A glutamate in a loop just beyond a helix is the landmark of this site on hemolysin from Enterococcus faecalis, with aromatic side chains and further acidic residues nearby. The binder is a nanobody, and both chains are numbered sequentially, without an antibody numbering scheme. All structures here are modeled, and every binding effect is predicted rather than measured.

Target sequence: SNADEVENLYTQVADNEYLVQGRMLIDEFNEVFETDLHMSDVDTMAGYLITALGTIPDEGEKPSFEVGNIKLTAEEMEGTRLLVLRVHFYDEE

Starting nanobody: QVQLVESGGGLVQPGGRLRLSCAASGFTGRPFSAQWYRQSPGTERELVAAIIFNIGRTDYGDSVKGRFTISRDNAKTTVYLEMNSLKPEDTATYYCSARQFLRSYWGRGTQVTVSS

The two are predicted to dock like this:
């Protein structure tokens, strides 16, 4: 099923925190995490974050971008490819 | 094992108010959304209210807009339904549901009766 295939794209690392594969589609992320991320001409979470940052991070550099209650961090690069994002959901205060 | 337990139902006069609670346990992490549904005998189950935590959105059924409010406690373990200006038409069994990772979980329901 779609749920089984999508399970390979993320891992929970804390109550409000996940590691997400860069190849995960934005539509899949929205469906699984019940979010509403949008970006024209970008299909993947890696593409989303790289475009939002406006630059390609160096390996080891872990820049973040915040959108709504979500913090996205470039957790793991392989060359110029973003392989893994760290995702943190903030509670509203 | 995920469990949702509703409470706060009862008998109330028209124009009264009640607060329903839905206590959640057994989730790995938090649910991503929660809902209240209701069902009267002879009718289909209908959505009353929804809260989508990760985008801070609430939605309401047309028949309850302005009278009911869905919310979550600060500890994030309990979802509430505040019901004001209750009418006999609100009489139903109220069910809590929650979603995480494309899965839905349901409580057993609590009875609300609005009658003189």
């Amino acid at each position: 099923s779609n749920a089984d295939e999508v399970e390979n794209l993320y891992t929970q690392v804390a109550d409000n925190e996940y590691l997400v594969q860069g190849r995960m589609l934005i539509d899949e992320f929205n469906e699984v995490f019940e979010t509403d991320l949008h970006m024209s001409d970008v299909d993947t979470m890696a593409g989303y974050l790289i475009t939002a940052l406006g630059t390609i991070p160096d390996e080891g550099e872990k820049p973040s971008f915040e959108v709504g209650n979500i913090k996205l961090t470039a957790e793991e690069m392989e060359g110029t490819r973003l392989l893994v994002l760290r995702v943190h959901f903030y509670d509203e205060e | 094992q995920v469990q949702l337990v509703e409470s706060g139902g009862g008998l109330v006069q028209p124009g009264g108010r009640l607060r329903l609670s839905c206590a959640a346990s057994g989730f790995t992490g938090r649910p991503f959304s929660a809902q209240w549904y209701r069902q009267s005998p002879g009718t289909e189950r209908e959505l009353v209210a929804a809260i989508i935590f990760n985008i801070g959105r609430t939605d309401y059924g047309d028949s309850v807009k302005g009278r009911f409010t869905i919310s979550r406690d600060n500890a994030k373990t309990t979802v509430y339904l505040e019901m004001n200006s209750l009418k006999p038409e609100d009489t139903a069994t109220y069910y809590c549901s929650a979603r995480q990772f494309l899965r839905s979980y349901w409580g057993r329901g609590t009875q609300v009766t609005v009658s003189s």

Round 1 makes the swaps F32A and F101P in the starting nanobody. F32, in CDR1, rests against target Y18, V32, F33 and E34, while F101, in CDR3, meets target Y10, Y18, V32 and F33. The pair is expected to reduce affinity sharply. No reliable pose emerges, plausibly because both rings are taken away from a largely hydrophobic patch.

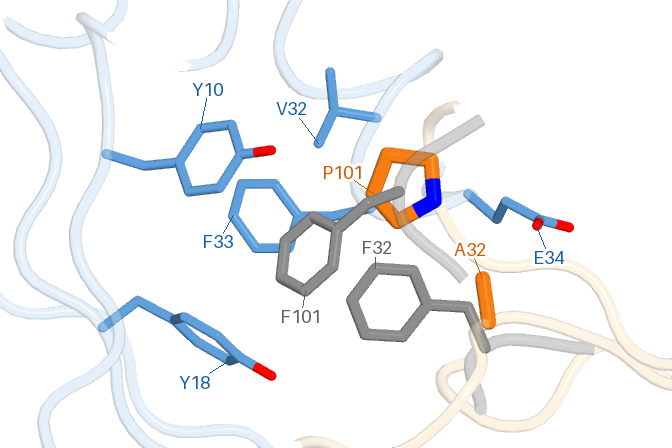
F32A and F101P are overlaid on the earlier pose near target Y10, Y18, V32, F33 and E34, with old side chains gray, new ones orange and target residues blue. In every panel, a dashed line is a polar contact in that particular model; a bond that most other predictions lack is treated as absent in the text.

Round 2 replaces the same rings on that patch through F32H and F101Y. A large reduction in affinity is expected, and the complex cannot be modeled with confidence. Both replacements are aromatic, so added polarity may be the cost at one position or both.

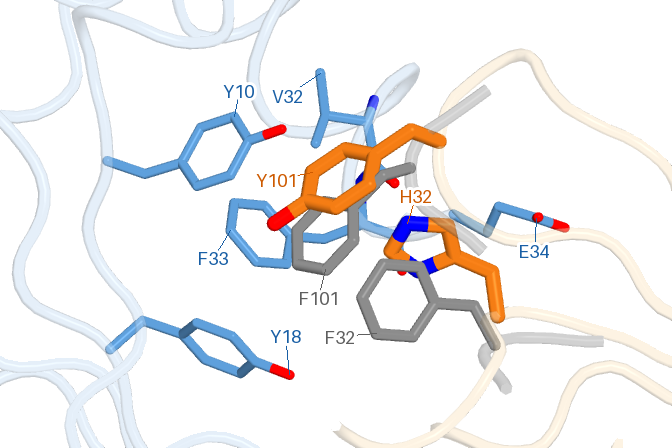
F32H and F101Y are overlaid on the earlier pose beside target Y10, Y18, V32, F33 and E34.

Round 3 combines S33P in CDR1 with R103Y in CDR3. S33 hydrogen-bonds to target E34, and R103 forms a salt bridge with target E7. These swaps are expected to reduce affinity greatly. The pose is uncertain, but proline has no hydroxyl to offer and tyrosine no positive charge, and either loss could contribute.

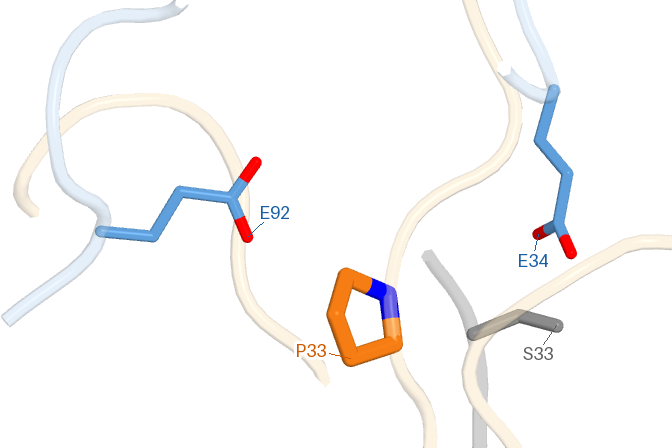
S33P is shown with target E34 and E92.

In round 4, G29P alters a CDR1 glycine that grazes target Q12 and D15, and I52Y alters a CDR2 residue at the fringe of target E34. Expected affinity is essentially unchanged, so the start remains the running best. P29 settles against Q12 and binder S33 against E34, while Y52 stays peripheral. Binder F32 loses target Y18 and binder F101 loses target F33, which may offset the gains.

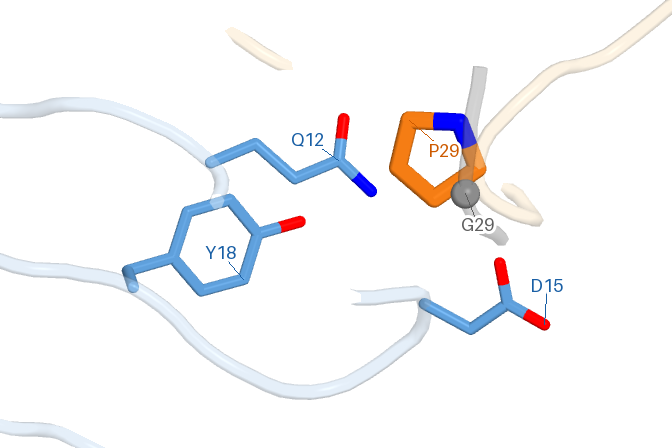
G29P is shown with target Q12, D15 and Y18.

Round 5 tests I55L in CDR2, where isoleucine lies against target T35 and D36. The swap is expected to reduce affinity. Leucine keeps both partners, and binder N54 even gains packing with target T35 and a hydrogen bond to target N69, so the contacts do not explain the decline.

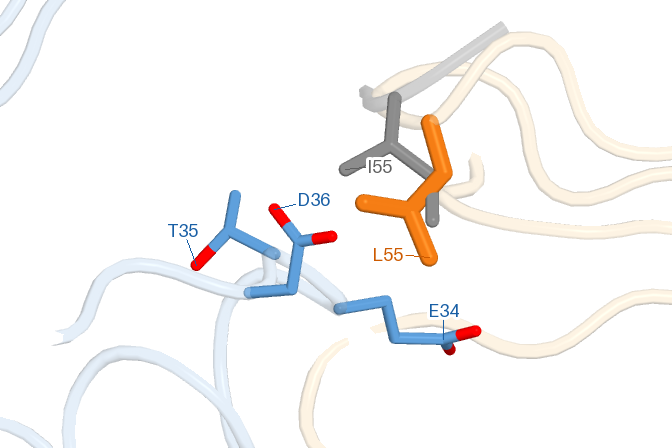
I55L appears beside target E34, T35 and D36.

Round 6 introduces I52R at the CDR2 position that only brushes target E34. This is expected to enhance affinity, and the variant becomes the running best. R52 makes just glancing contact with target E34 and T35, and binder F101 loses target F33. With no salt bridge evident, the benefit may come from longer-range attraction to the acidic loop.

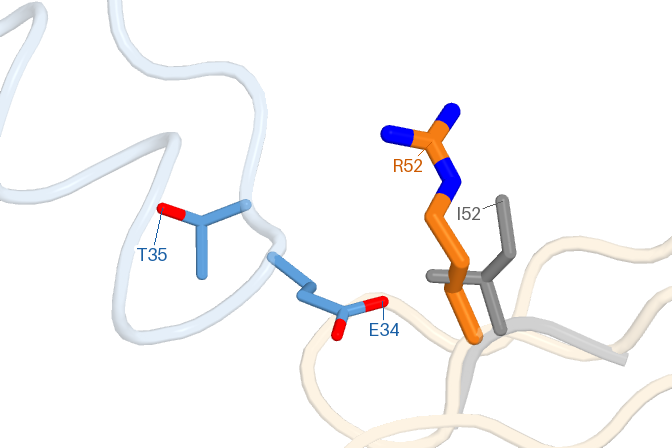
I52R appears beside target E34 and T35.

Round 7 adds T28M and F101L. T28, in CDR1, scarcely reaches target Q12, and F101 now lies against target Y10, Y18 and V32. Together the swaps are expected to enhance affinity, and both are carried forward. M28 packs against Q12 and hydrogen-bonds to it through the backbone, L101 retains the tyrosines, and the backbone of binder R30 gains a hydrogen bond to target N16. A better-seated CDR1 is a plausible reason, although neither swap is tested alone.

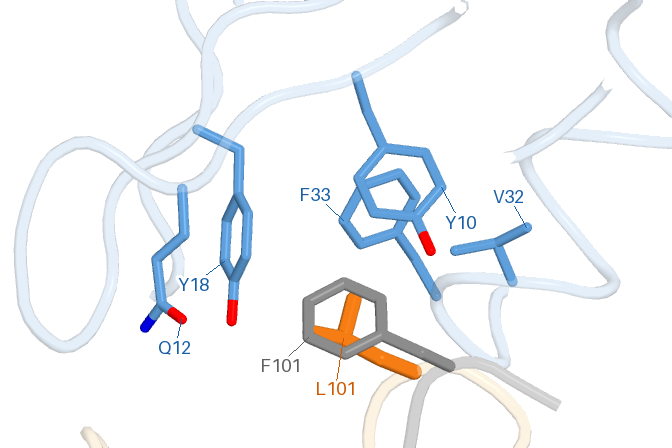
F101L is shown among target Y10, Q12, Y18, V32 and F33.

In round 8, L101P replaces the leucine resting on target Y10 and Y18. Affinity is expected to fall steeply. Proline touches target Y10 and V32 but gives up Y18. Binder L102 also comes away from target E31 and V32, and binder M28 loses its backbone bond to target Q12. Proline's constrained backbone may reshape CDR3 enough to disturb the wider interface.

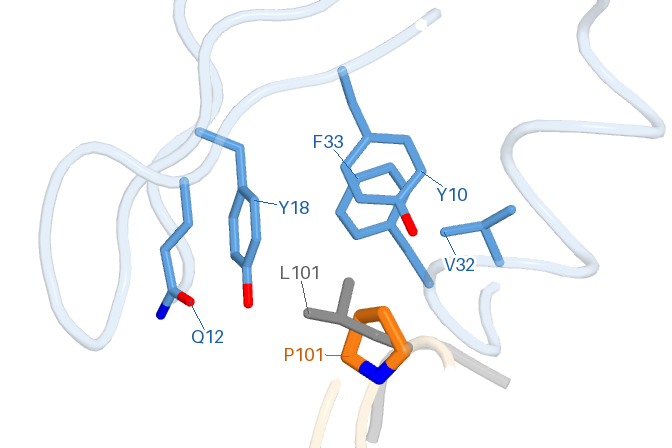
L101P is shown among target Y10, Q12, Y18, V32 and F33.

Round 9 pairs F32L with S33I. F32 covers target Y18, V32, F33 and E34, and S33 hydrogen-bonds to that glutamate. The combination is expected to reduce affinity severely and yields no dependable pose. Loss of the flat ring, the hydroxyl or both could be responsible.

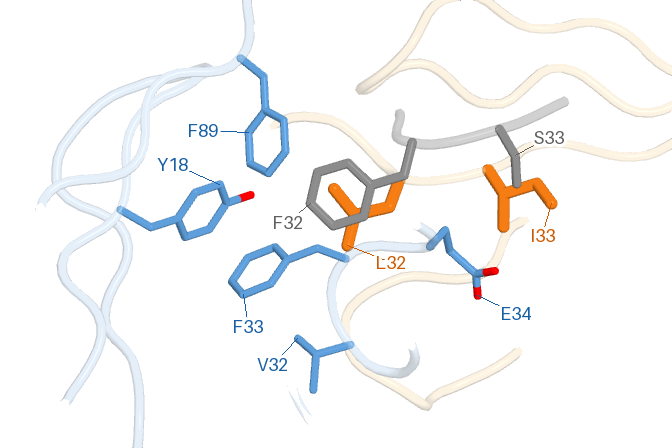
F32L and S33I appear with target Y18, V32, F33, E34 and F89.

Round 10 couples F32L, on the same patch, with G29H, where glycine lightly touches target D15 and N16. Here too a large reduction in affinity is expected, with the nanobody's placement unresolved. Because binder S33 is intact, suspicion falls on the shared F32L, though a bulky histidine may carry its own penalty.

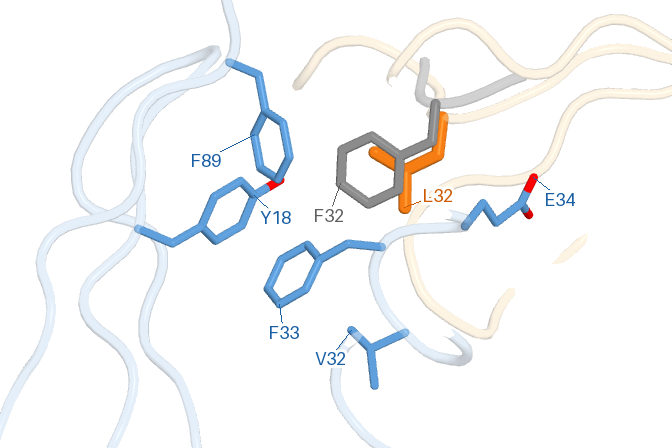
F32L appears with target Y18, V32, F33, E34 and F89.

Round 11 makes Q100W in CDR3, where glutamine skims target Y18 and E34. The swap is expected to leave affinity about level and is not retained. Tryptophan packs against target Q12 and hydrogen-bonds to Y18, but these additions may only repay the cost of accommodating a large ring.

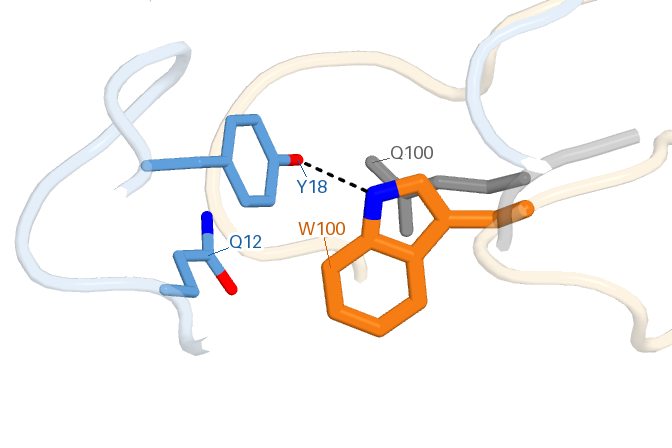
Q100W is shown beside target Q12 and Y18.

Round 12 brings together F32I and R99H. F32 contacts target Y18, V32, F33 and E34, while R99, in CDR3, lies along E34 and forms a salt bridge with it. The swaps are expected to reduce affinity greatly, and no trustworthy pose results. Isoleucine may fit the ring's place poorly, and the shorter, mostly neutral histidine is unlikely to preserve the salt bridge.

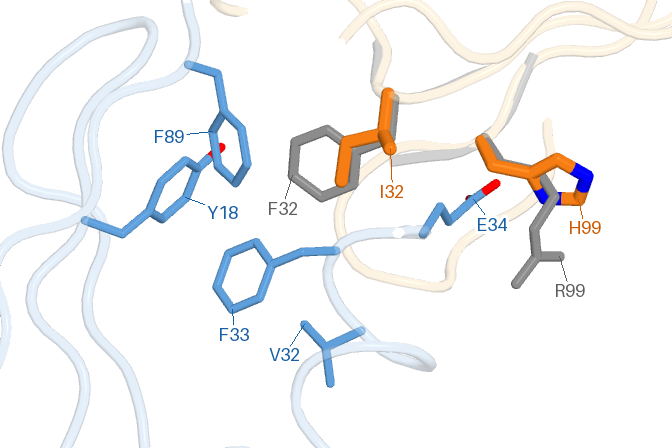
F32I and R99H are overlaid on the earlier pose near target Y18, V32, F33, E34 and F89.

Round 13 changes CDR1 with M28K and R30Y. M28 holds target Q12 by packing and a backbone hydrogen bond. R30 bonds through its backbone to target N16, hydrogen-bonds to the backbone of target Y90 and forms a salt bridge with target D91. Enhanced affinity is expected, and both swaps join the running best.

K28 preserves the Q12 contacts, while Y30 lies against target N16 and F89 and hydrogen-bonds to target N69. Binder N54 gains contact with target T35 and N69, and binder F32 loses target V32. Tyrosine's mix of packing and polar bonding may suit this spot better than a flexible salt bridge, but lysine's charge could also help on an acidic target.

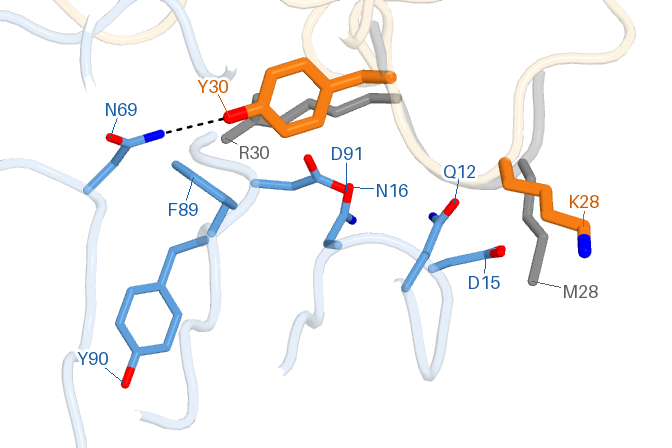
M28K and R30Y are shown with target Q12, D15, N16, N69, F89, Y90 and D91.

Round 14 tests S33N alone, replacing the serine that hydrogen-bonds to target E34. Expected affinity drops sharply, and the pose becomes unreliable. Asparagine can also donate hydrogen bonds, so the position probably depends on serine's small size and geometry, a reading consistent with the proline and isoleucine variants.

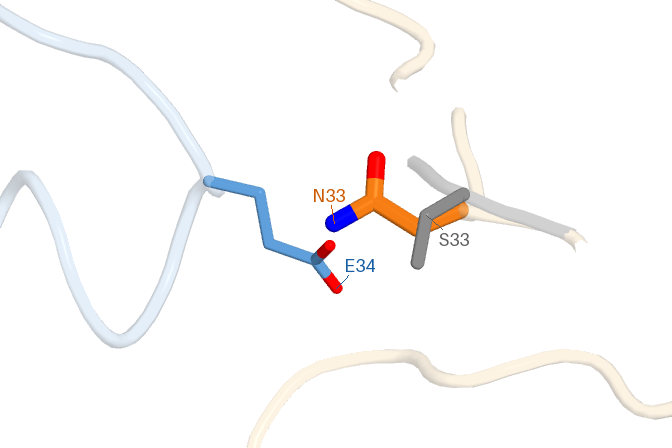
S33N is overlaid on the earlier pose next to target E34.

Round 15 applies F32W to the ring that now touches target Y18, F33 and E34. This single swap is expected to reduce affinity greatly, leaving no convincing pose. Tryptophan may simply be too large. Alongside the paired swaps to smaller, aliphatic or more polar residues, the result suggests a space closely matched to phenylalanine.

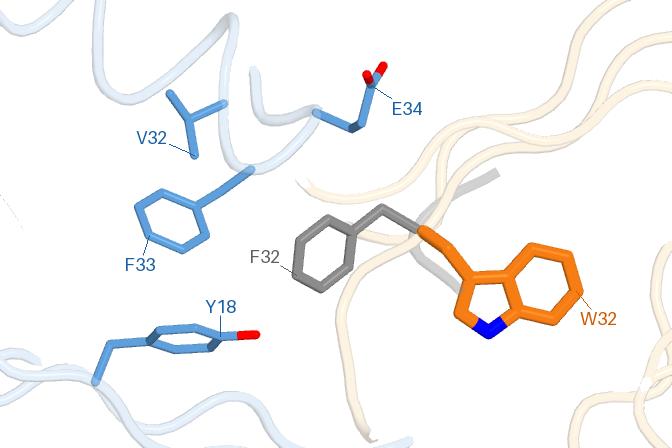
F32W is shown with target Y18, V32, F33 and E34.

Round 16 restores starting residues through Y30R and L101F. Y30 engages target N16, F89 and N69, and L101 currently meets target Y10, Y18 and F33. The reversal is expected to reduce affinity. R30 regains its salt bridge to target D91, F101 exchanges F33 for target V32, and binder F32 recovers V32, but binder N54 loses target T35 and N69. Since K28 stays in place, the comparison supports Y30 and L101 as a pair without separating them.

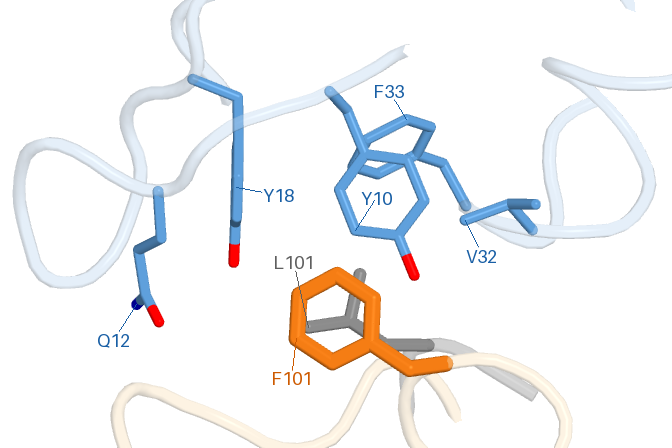
L101F appears among target Y10, Q12, Y18, V32 and F33.

Round 17 combines K28I with L102F. K28 packs and bonds with target Q12, and L102, in CDR3, leans on target E31 and V32 in the helix. A large reduction in affinity is expected, and no pose is well supported. A branched, uncharged residue might unsettle CDR1, or the larger ring might crowd the helix.

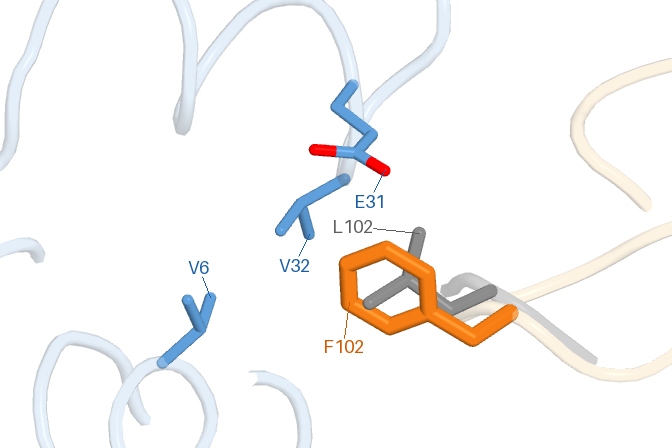
L102F appears beside target V6, E31 and V32.

The best design overall comes from round 13 and differs from the start by T28K, R30Y, I52R and F101L. Its interface is modeled with confidence, and the swaps together are expected to enhance affinity greatly.

Final nanobody: QVQLVESGGGLVQPGGRLRLSCAASGFKGYPFSAQWYRQSPGTERELVAAIRFNIGRTDYGDSVKGRFTISRDNAKTTVYLEMNSLKPEDTATYYCSARQLLRSYWGRGTQVTVSS

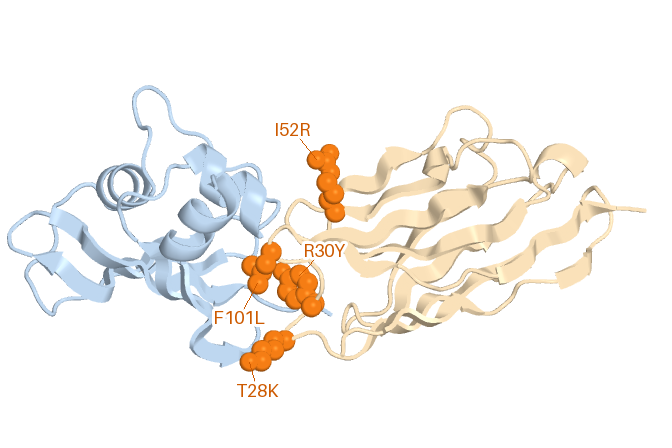
The final complex is shown with the target pale blue, the binder pale orange and side chains that differ from the start as orange spheres.

The predictions favor a binder built around target E34 and the neighboring hydrophobic patch. At its center they prefer phenylalanine at binder position 32, against target Y18, F33 and E34, and a small serine at 33 to hydrogen-bond to E34. Leucine at binder position 101 suits target Y10, Y18 and F33. Binder R99 beside E34 and L102 on the helix also seem worth keeping, though each is changed only alongside another swap.

Around that center, the models favor lysine at binder position 28 against target Q12, together with tyrosine at 30 reaching target N16, N69 and F89. In CDR2 they prefer arginine at 52 near the acidic loop and isoleucine over leucine at 55. The unvaried binder residues N54 and K76 supply hydrogen bonding and a salt bridge to target D91, respectively. The predictions argue against resizing F32, enlarging S33 or placing proline at 101, and against assuming that extra contacts alone will raise affinity.